Researcher: The target is a zinc-finger domain-containing protein from Betaproteobacteria: MSDLPATHEEARQTGSASTSKTFKIKKSDLPLSCPPASIPGWSHHPRIFLDFNGKQATCPYCGARYELD

The starting nanobody, numbered sequentially along its chain: DVQLVESGGGLVQPGGSLRLSCAASGRLSSNYDTGWFRQAPGKEREFVVAIDSGGTTYDAVSLEGRFTISRDNAKNTVYLQINSLRPEDTAVYYCASISTRYDYDTDWYVVKVYWGQGTLVTVSS

In silico complex, binder last:
């Protein structure tokens, strides 16, 4: 199952460098941005489509990590 | 190829202010966001502020609005204003040019990040 953050608060918690969480995602979630498109109103860094090099991508701004299952 | 040069770092007292500059040179062939990052000794590099190609600014929540980014397109220069400096702001500050594009040759997104060499800010009494 997709482990993407479902709310603004979850995205902020897991997008923090202090949490060290990796989101598990599916191919059906691609193309994926940080923050995910399901979370409107994000203003802490520019929304950026992620470069999945292999099965993982890391946001260059906040350090959030995403991994394909 | 983009070259970025930061300047304006130095020794300042707590409560002071400092303005850093990030001058860009070379080929600017696509939309770039510009961000400021910092790395304190023994810590990971962290995001500070950014300005996108449309002029919208972003700041890290933990910095309490003390950091302000601005851009002078005529000079290809981005500035970081740091106010109310604290000892924990001591770090090497880096600017970065960040872009994402779809690469039709590989059918994949490409993220390119160009880093400056950094400028040291030391805050001590």
């Amino acid at each position: 199952m997709s482990d993407l953050p479902a709310t603004h608060e979850e995205a902020r918690q897991t997008g923090s460098a202090s949490t060290s969480k990796t989101f598990k995602i599916k191919k059906s979630d691609l193309p994926l941005s940080c923050p995910p498109a399901s979370i409107p109103g994000w203003s802490h860094h520019p929304r950026i489509f992620l470069d999945f090099n292999g099965k993982q991508a890391t946001c260059p701004y906040c350090g959030a990590r995403y991994e394909l299952d | 190829d983009v070259q970025l040069v930061e300047s304006g770092g130095g020794l300042v007292q707590p409560g002071g202010s400092l303005r850093l500059s990030c001058a860009a040179s070379g080929r600017l062939s696509s939309n770039y966001d510009t961000g400021w990052f910092r790395q304190a000794p023994g810590k990971e590099r962290e995001f500070v502020v950014a300005i996108d190609s449309g002029g919208t600014t972003y700041d890290a929540v933990s910095l309490e609005g003390r950091f302000t980014i601005s851009r002078d397109n005529a000079k290809n220069t981005v500035y970081l204003q740091i106010n109310s400096l604290r000892p924990e702001d001591t770090a090497v500050y880096y600017c970065a040019s960040i872009s994402t594009r779809y690469d039709y040759d590989t059918d994949w997104y490409v993220v390119k990040v160009y880093w400056g060499q950094g400028t040291l800010v030391t805050v001590s009494s």

Modeller: All structures and binding outcomes here are computed predictions, not measurements.

Researcher: Is T100I/V111F something I'd regret ordering, binding-wise?

Modeller: Probably; predicted binding gets worse. In the binder's CDR3, T100 grazes target I48 and F49, while V111 rests against target I48 and D51 and makes a backbone hydrogen bond to D51. The mutant has no reliable pose. Phenylalanine may be too bulky, but either substitution could be responsible.

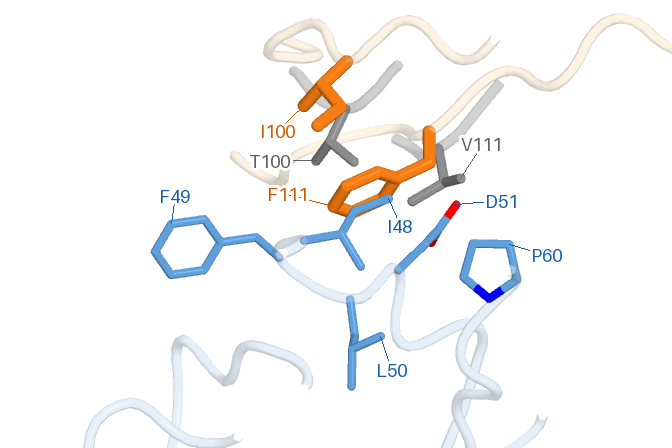
T100I/V111F overlaid on the parent's pose near target I48, F49 and D51, with old side chains gray, new ones orange and target residues blue. Dashes in these pictures mark polar contacts in a single prediction; some don't hold up in repeat predictions, and the text doesn't count them.

Researcher: Identify the impact of Y58V/V111R on binding strength.

Modeller: Predicted strength falls sharply, and the binder finds no convincing placement. CDR2's Y58 normally lies along target S43, H44, H45 and P46, a stretch valine probably cannot span. Arginine also brings a charge beside hydrophobic target I48, so both are suspect.

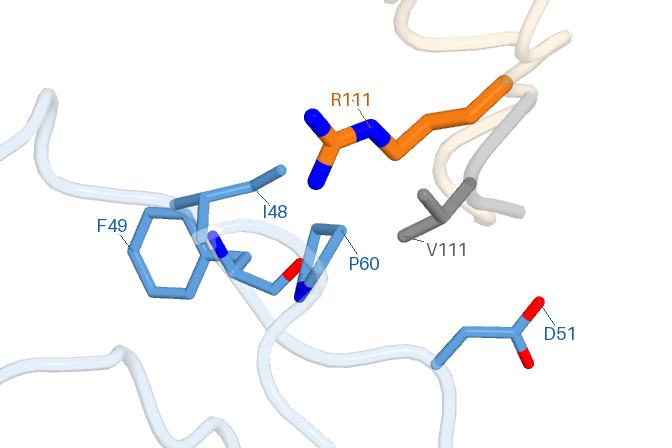
V111R overlaid on the parent's pose near target I48, D51 and P60.

Researcher: Can you tell me how binding shifts, if at all, with D33E/T100D?

Modeller: It shifts far downward in the prediction, leaving no dependable pose. In the parent, CDR1's D33 touches target P46 and hydrogen-bonds to target Y61. Glutamate lengthens that side chain, while aspartate at 100 would put a charge near greasy target I48 and F49.

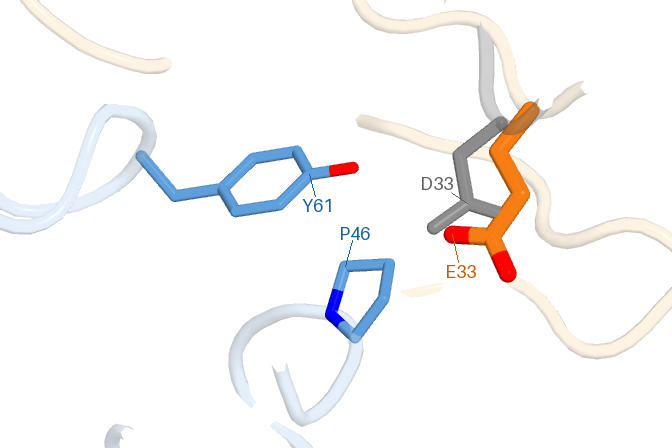
D33E overlaid on the parent's pose beside target P46 and Y61.

Researcher: Could D33E/V111I weaken the interaction?

Modeller: Unlikely; it should stay similar. E33 preserves both of aspartate's interactions, which points toward T100D as the previous mutant's problem. I111 keeps valine's contacts and also reaches target L50 and P60, without a net gain. The parent sequence stays.

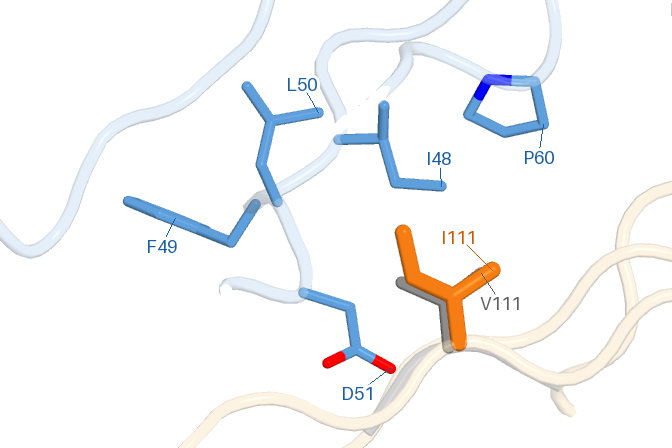
V111I among target I48, L50, D51 and P60.

Researcher: Does D107G/V111I render the binder less effective?

Modeller: No, it is predicted to be more effective, and this becomes the parent sequence. I111 again adds target L50 and P60 while retaining its backbone bond. CDR3 position 107 has no lasting target contact either way. Glycine might relax the loop or remove an unhelpful charge, but neither substitution appears alone.

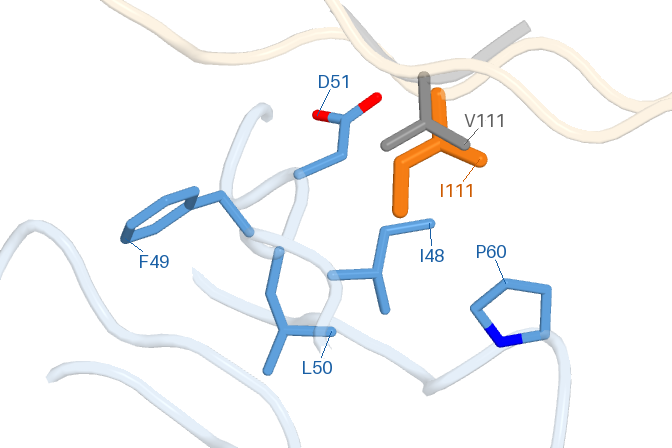
V111I beside target I48, L50, D51 and P60.

Researcher: Would I regret ordering Y109R?

Modeller: Probably; predicted binding gets much worse. CDR3's Y109 sits against target P31 and F49, and with arginine no trustworthy pose emerges. Those nonpolar rings likely suit an aromatic partner better than a flexible, charged one.

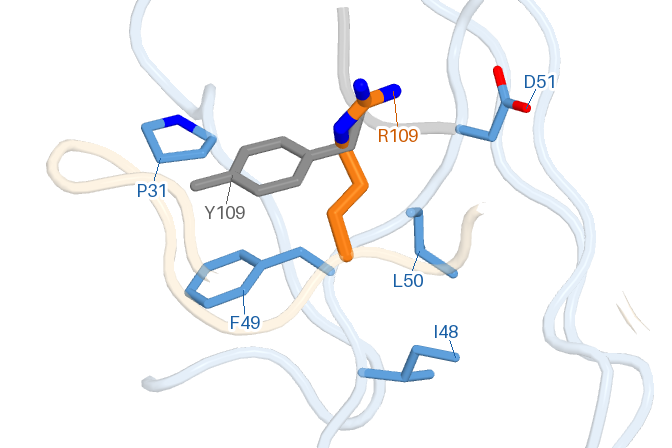
Y109R overlaid on the parent's pose near target P31 and F49.

Researcher: What is the impact of I111P on binding strength?

Modeller: Computed strength decreases. Proline still touches target I48 and D51 but gives up L50, P60 and the backbone bond to D51, consistent with its lack of an amide hydrogen. Binder W108 also loses target F52.

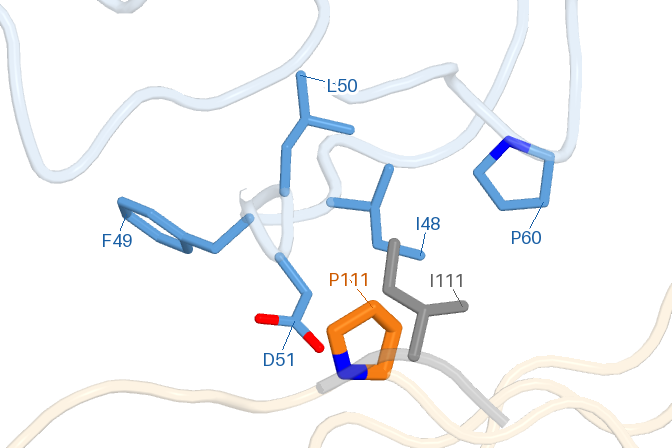
I111P near target I48, L50, D51 and P60.

Researcher: How does binding shift, if at all, with T106R/W108R?

Modeller: It is predicted to shift upward, so both are carried forward. In this parent, CDR3's W108 contacts target L30, F52, N53 and L68. Arginine trades most of that packing for a salt bridge with target D51, while touching and hydrogen-bonding to N53. Position 106 makes no consistent contact before or after. The charge pairing is a plausible cause, though R106 may contribute.

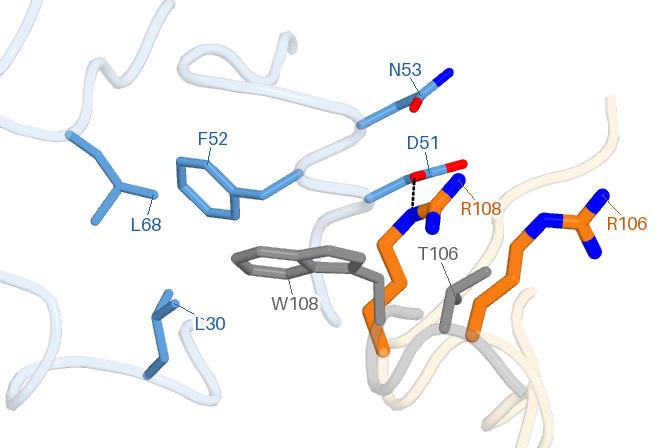
T106R/W108R with target L30, D51, F52, N53 and L68.

Researcher: Could Y58T/Y109K weaken the interaction?

Modeller: Yes, it likely weakens it greatly, with no credible pose remaining. The binder loses two aromatic rings, one against target S43, H45 and P46, the other against target P31 and F49. Neither small threonine nor charged lysine offers a similar flat surface.

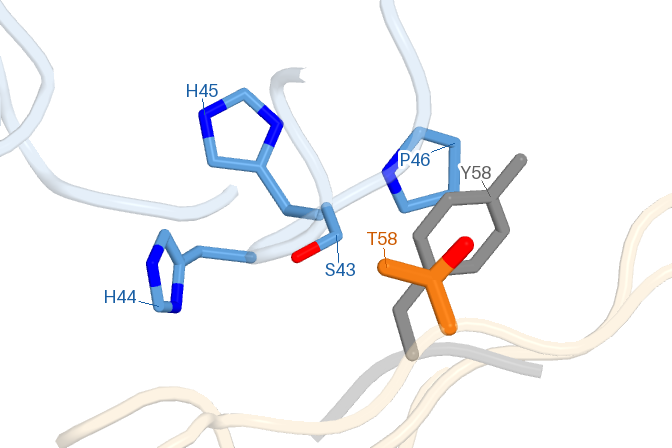
Y58T beside target S43, H44, H45 and P46.

Researcher: Does Y109L make the binder less effective?

Modeller: Yes, less effective in the prediction. Leucine keeps target F49 but misses P31. Nearby, binder I98 loses target P60, and binder T100 loses both its packing against target I48 and the hydrogen bond it makes in this parent to the F49 backbone. Hydrophobicity alone seems insufficient; tyrosine may also brace CDR3.

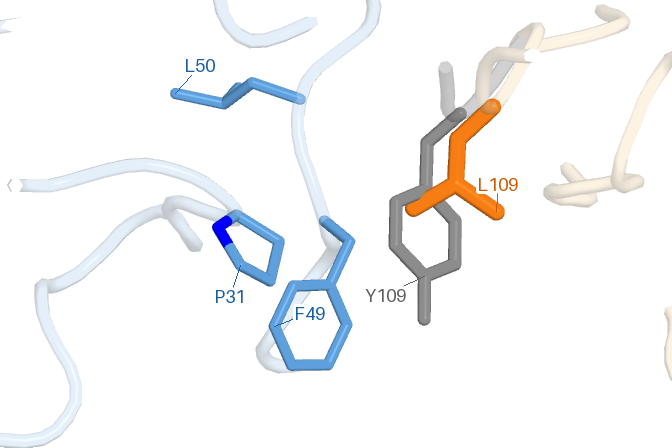
Y109L near target P31 and F49.

Researcher: Is D59R/Y109K an order I'd regret?

Modeller: Probably; modelled binding worsens. CDR2 position 59 only brushes target S43 and H44 with either residue. K109 leaves target P31 and F49 and just skims D51. Binder V110 picks up D51, but I98 and T100 suffer the same losses as with leucine, making the missing tyrosine the likelier cause.

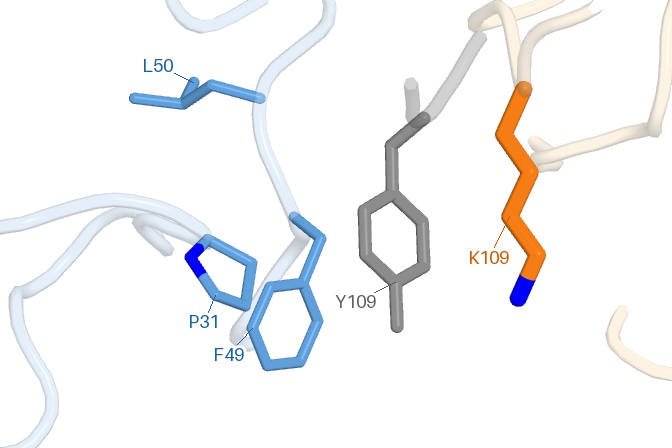
Y109K near target P31 and F49.

Researcher: Identify the impact of D59Q on binding strength.

Modeller: Predicted strength is essentially unaffected, and the parent sequence stays. Glutamine, like aspartate, makes only glancing contact with target S43 and H44, so the charge here appears to matter little.

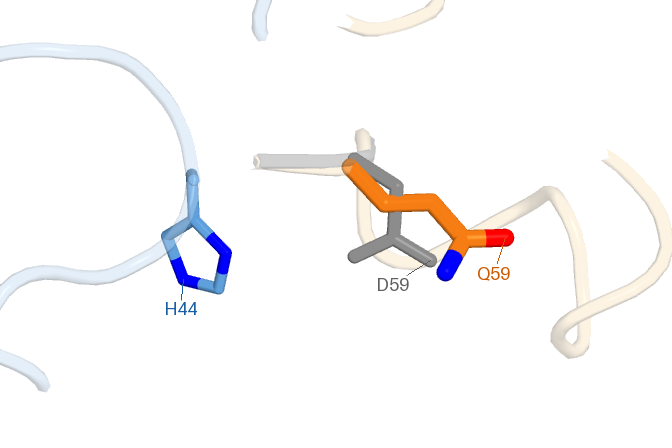
D59Q beside target H44.

Researcher: Can you tell me whether binding shifts with T100N?

Modeller: The prediction shifts upward, giving a new parent sequence. Asparagine retains threonine's contact with target I48 and its hydrogen bond to the F49 backbone, and now packs against F49 too. That apparently outweighs binder I98 losing target P60 and binder I111 losing target L50. A neutral amide can donate a hydrogen bond, which may explain why it suits a spot where the isoleucine and aspartate mutants struggle, though both carry a second substitution.

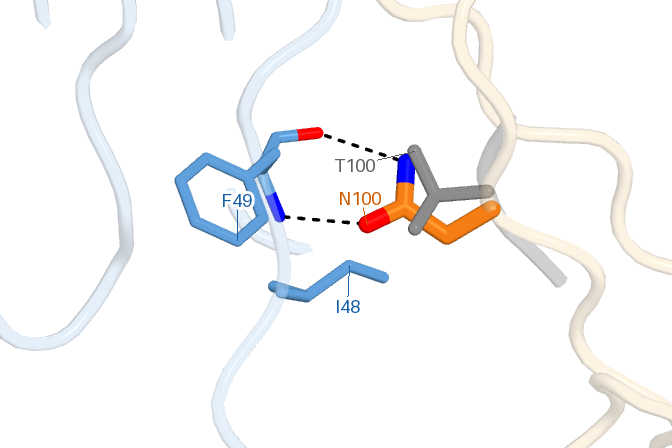
T100N against target I48 and F49.

Researcher: Could I98V/I111W weaken the interaction?

Modeller: Yes, it likely does. At CDR3 position 98, valine still touches target Y61. W111 keeps target I48 and P60 but loses D51, backbone bond included. Binder D33 also loses its bond to Y61, and framework F37 loses P60. Tryptophan's bulk may displace the binder, though valine's share is unresolved.

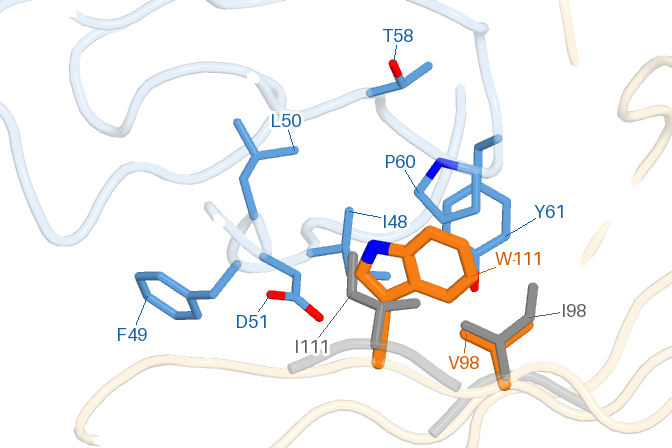
I98V/I111W among target I48, D51, P60 and Y61.

Researcher: Does A50L/Y109N leave the binder less effective?

Modeller: Yes, far less effective, by prediction. CDR2's A50 touches target P46, and leucine extends to Y61 as well. However, binder D33 loses both P46 and its bond to Y61, and F37 loses target P60, perhaps through crowding. N109 holds target F49 but not P31. Both substitutions could contribute.

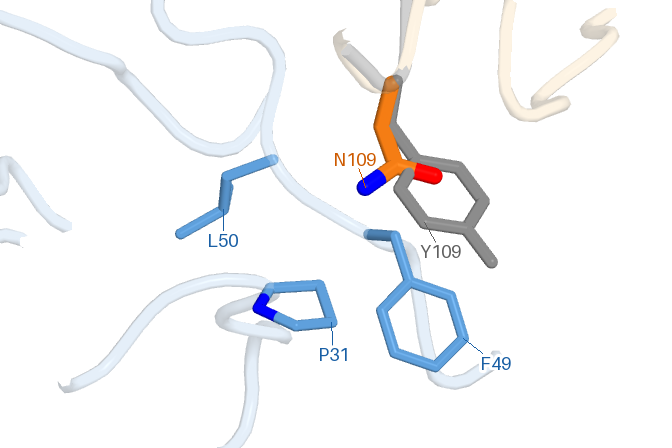
Y109N near target P31 and F49.

Researcher: Would I regret ordering I98W?

Modeller: Probably; predicted binding gets much worse. Tryptophan contacts target Y61, as isoleucine does, and even hydrogen-bonds to it. Yet binder D33 loses its bond to Y61, and I111 its backbone bond to target D51. The large ring seems to gain one interaction by disrupting others.

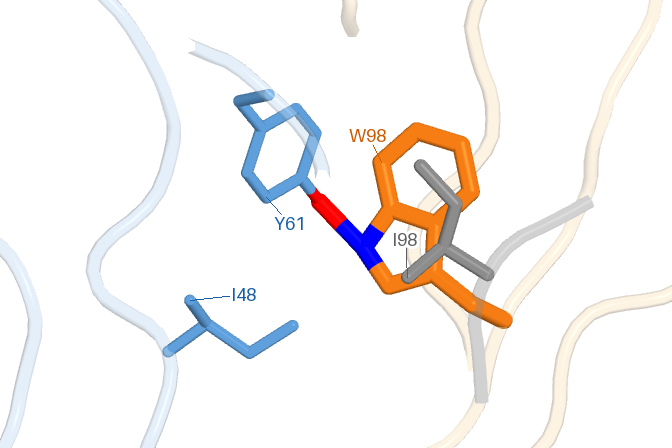
I98W beside target I48 and Y61.

Researcher: Which design comes out best overall?

Modeller: The one carrying T100N/T106R/D107G/W108R/V111I. Its predicted binding is far better than the start's, although confidence in its modelled interface is only moderate.

Its sequence is: DVQLVESGGGLVQPGGSLRLSCAASGRLSSNYDTGWFRQAPGKEREFVVAIDSGGTTYDAVSLEGRFTISRDNAKNTVYLQINSLRPEDTAVYYCASISNRYDYDRGRYVIKVYWGQGTLVTVSS

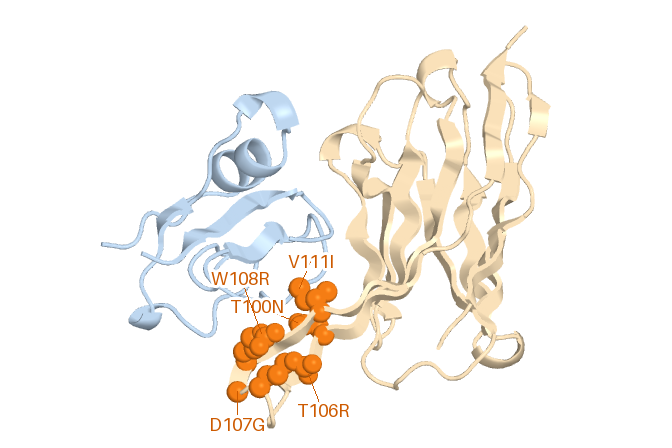
The whole final complex, with the target pale blue, the binder pale orange and side chains differing from the start as orange spheres.

Researcher: What does this target want from a binder?

Modeller: The predictions favor aromatic cover for its loops: binder Y109 against target P31 and F49, Y58 along target H44 to P46, and framework F37 and F47 around target Y61. Also near Y61, they favor an acidic hydrogen-bond partner at binder position 33 and modest side chains such as I98 and A50.

Along target I48 to D51, they favor asparagine at binder position 100, bonding to the F49 backbone, and isoleucine or valine at 111, with its backbone bond to D51 intact. Arginine at 108 complements D51, although its benefit is seen only together with R106, and that of I111 only with G107.

They argue against replacing Y109, proline at 111 and tryptophan at 98. Less certainly, since the evidence comes from paired substitutions, they disfavor shrinking Y58, enlarging A50, an acid at 100, and bulky or charged side chains at 111.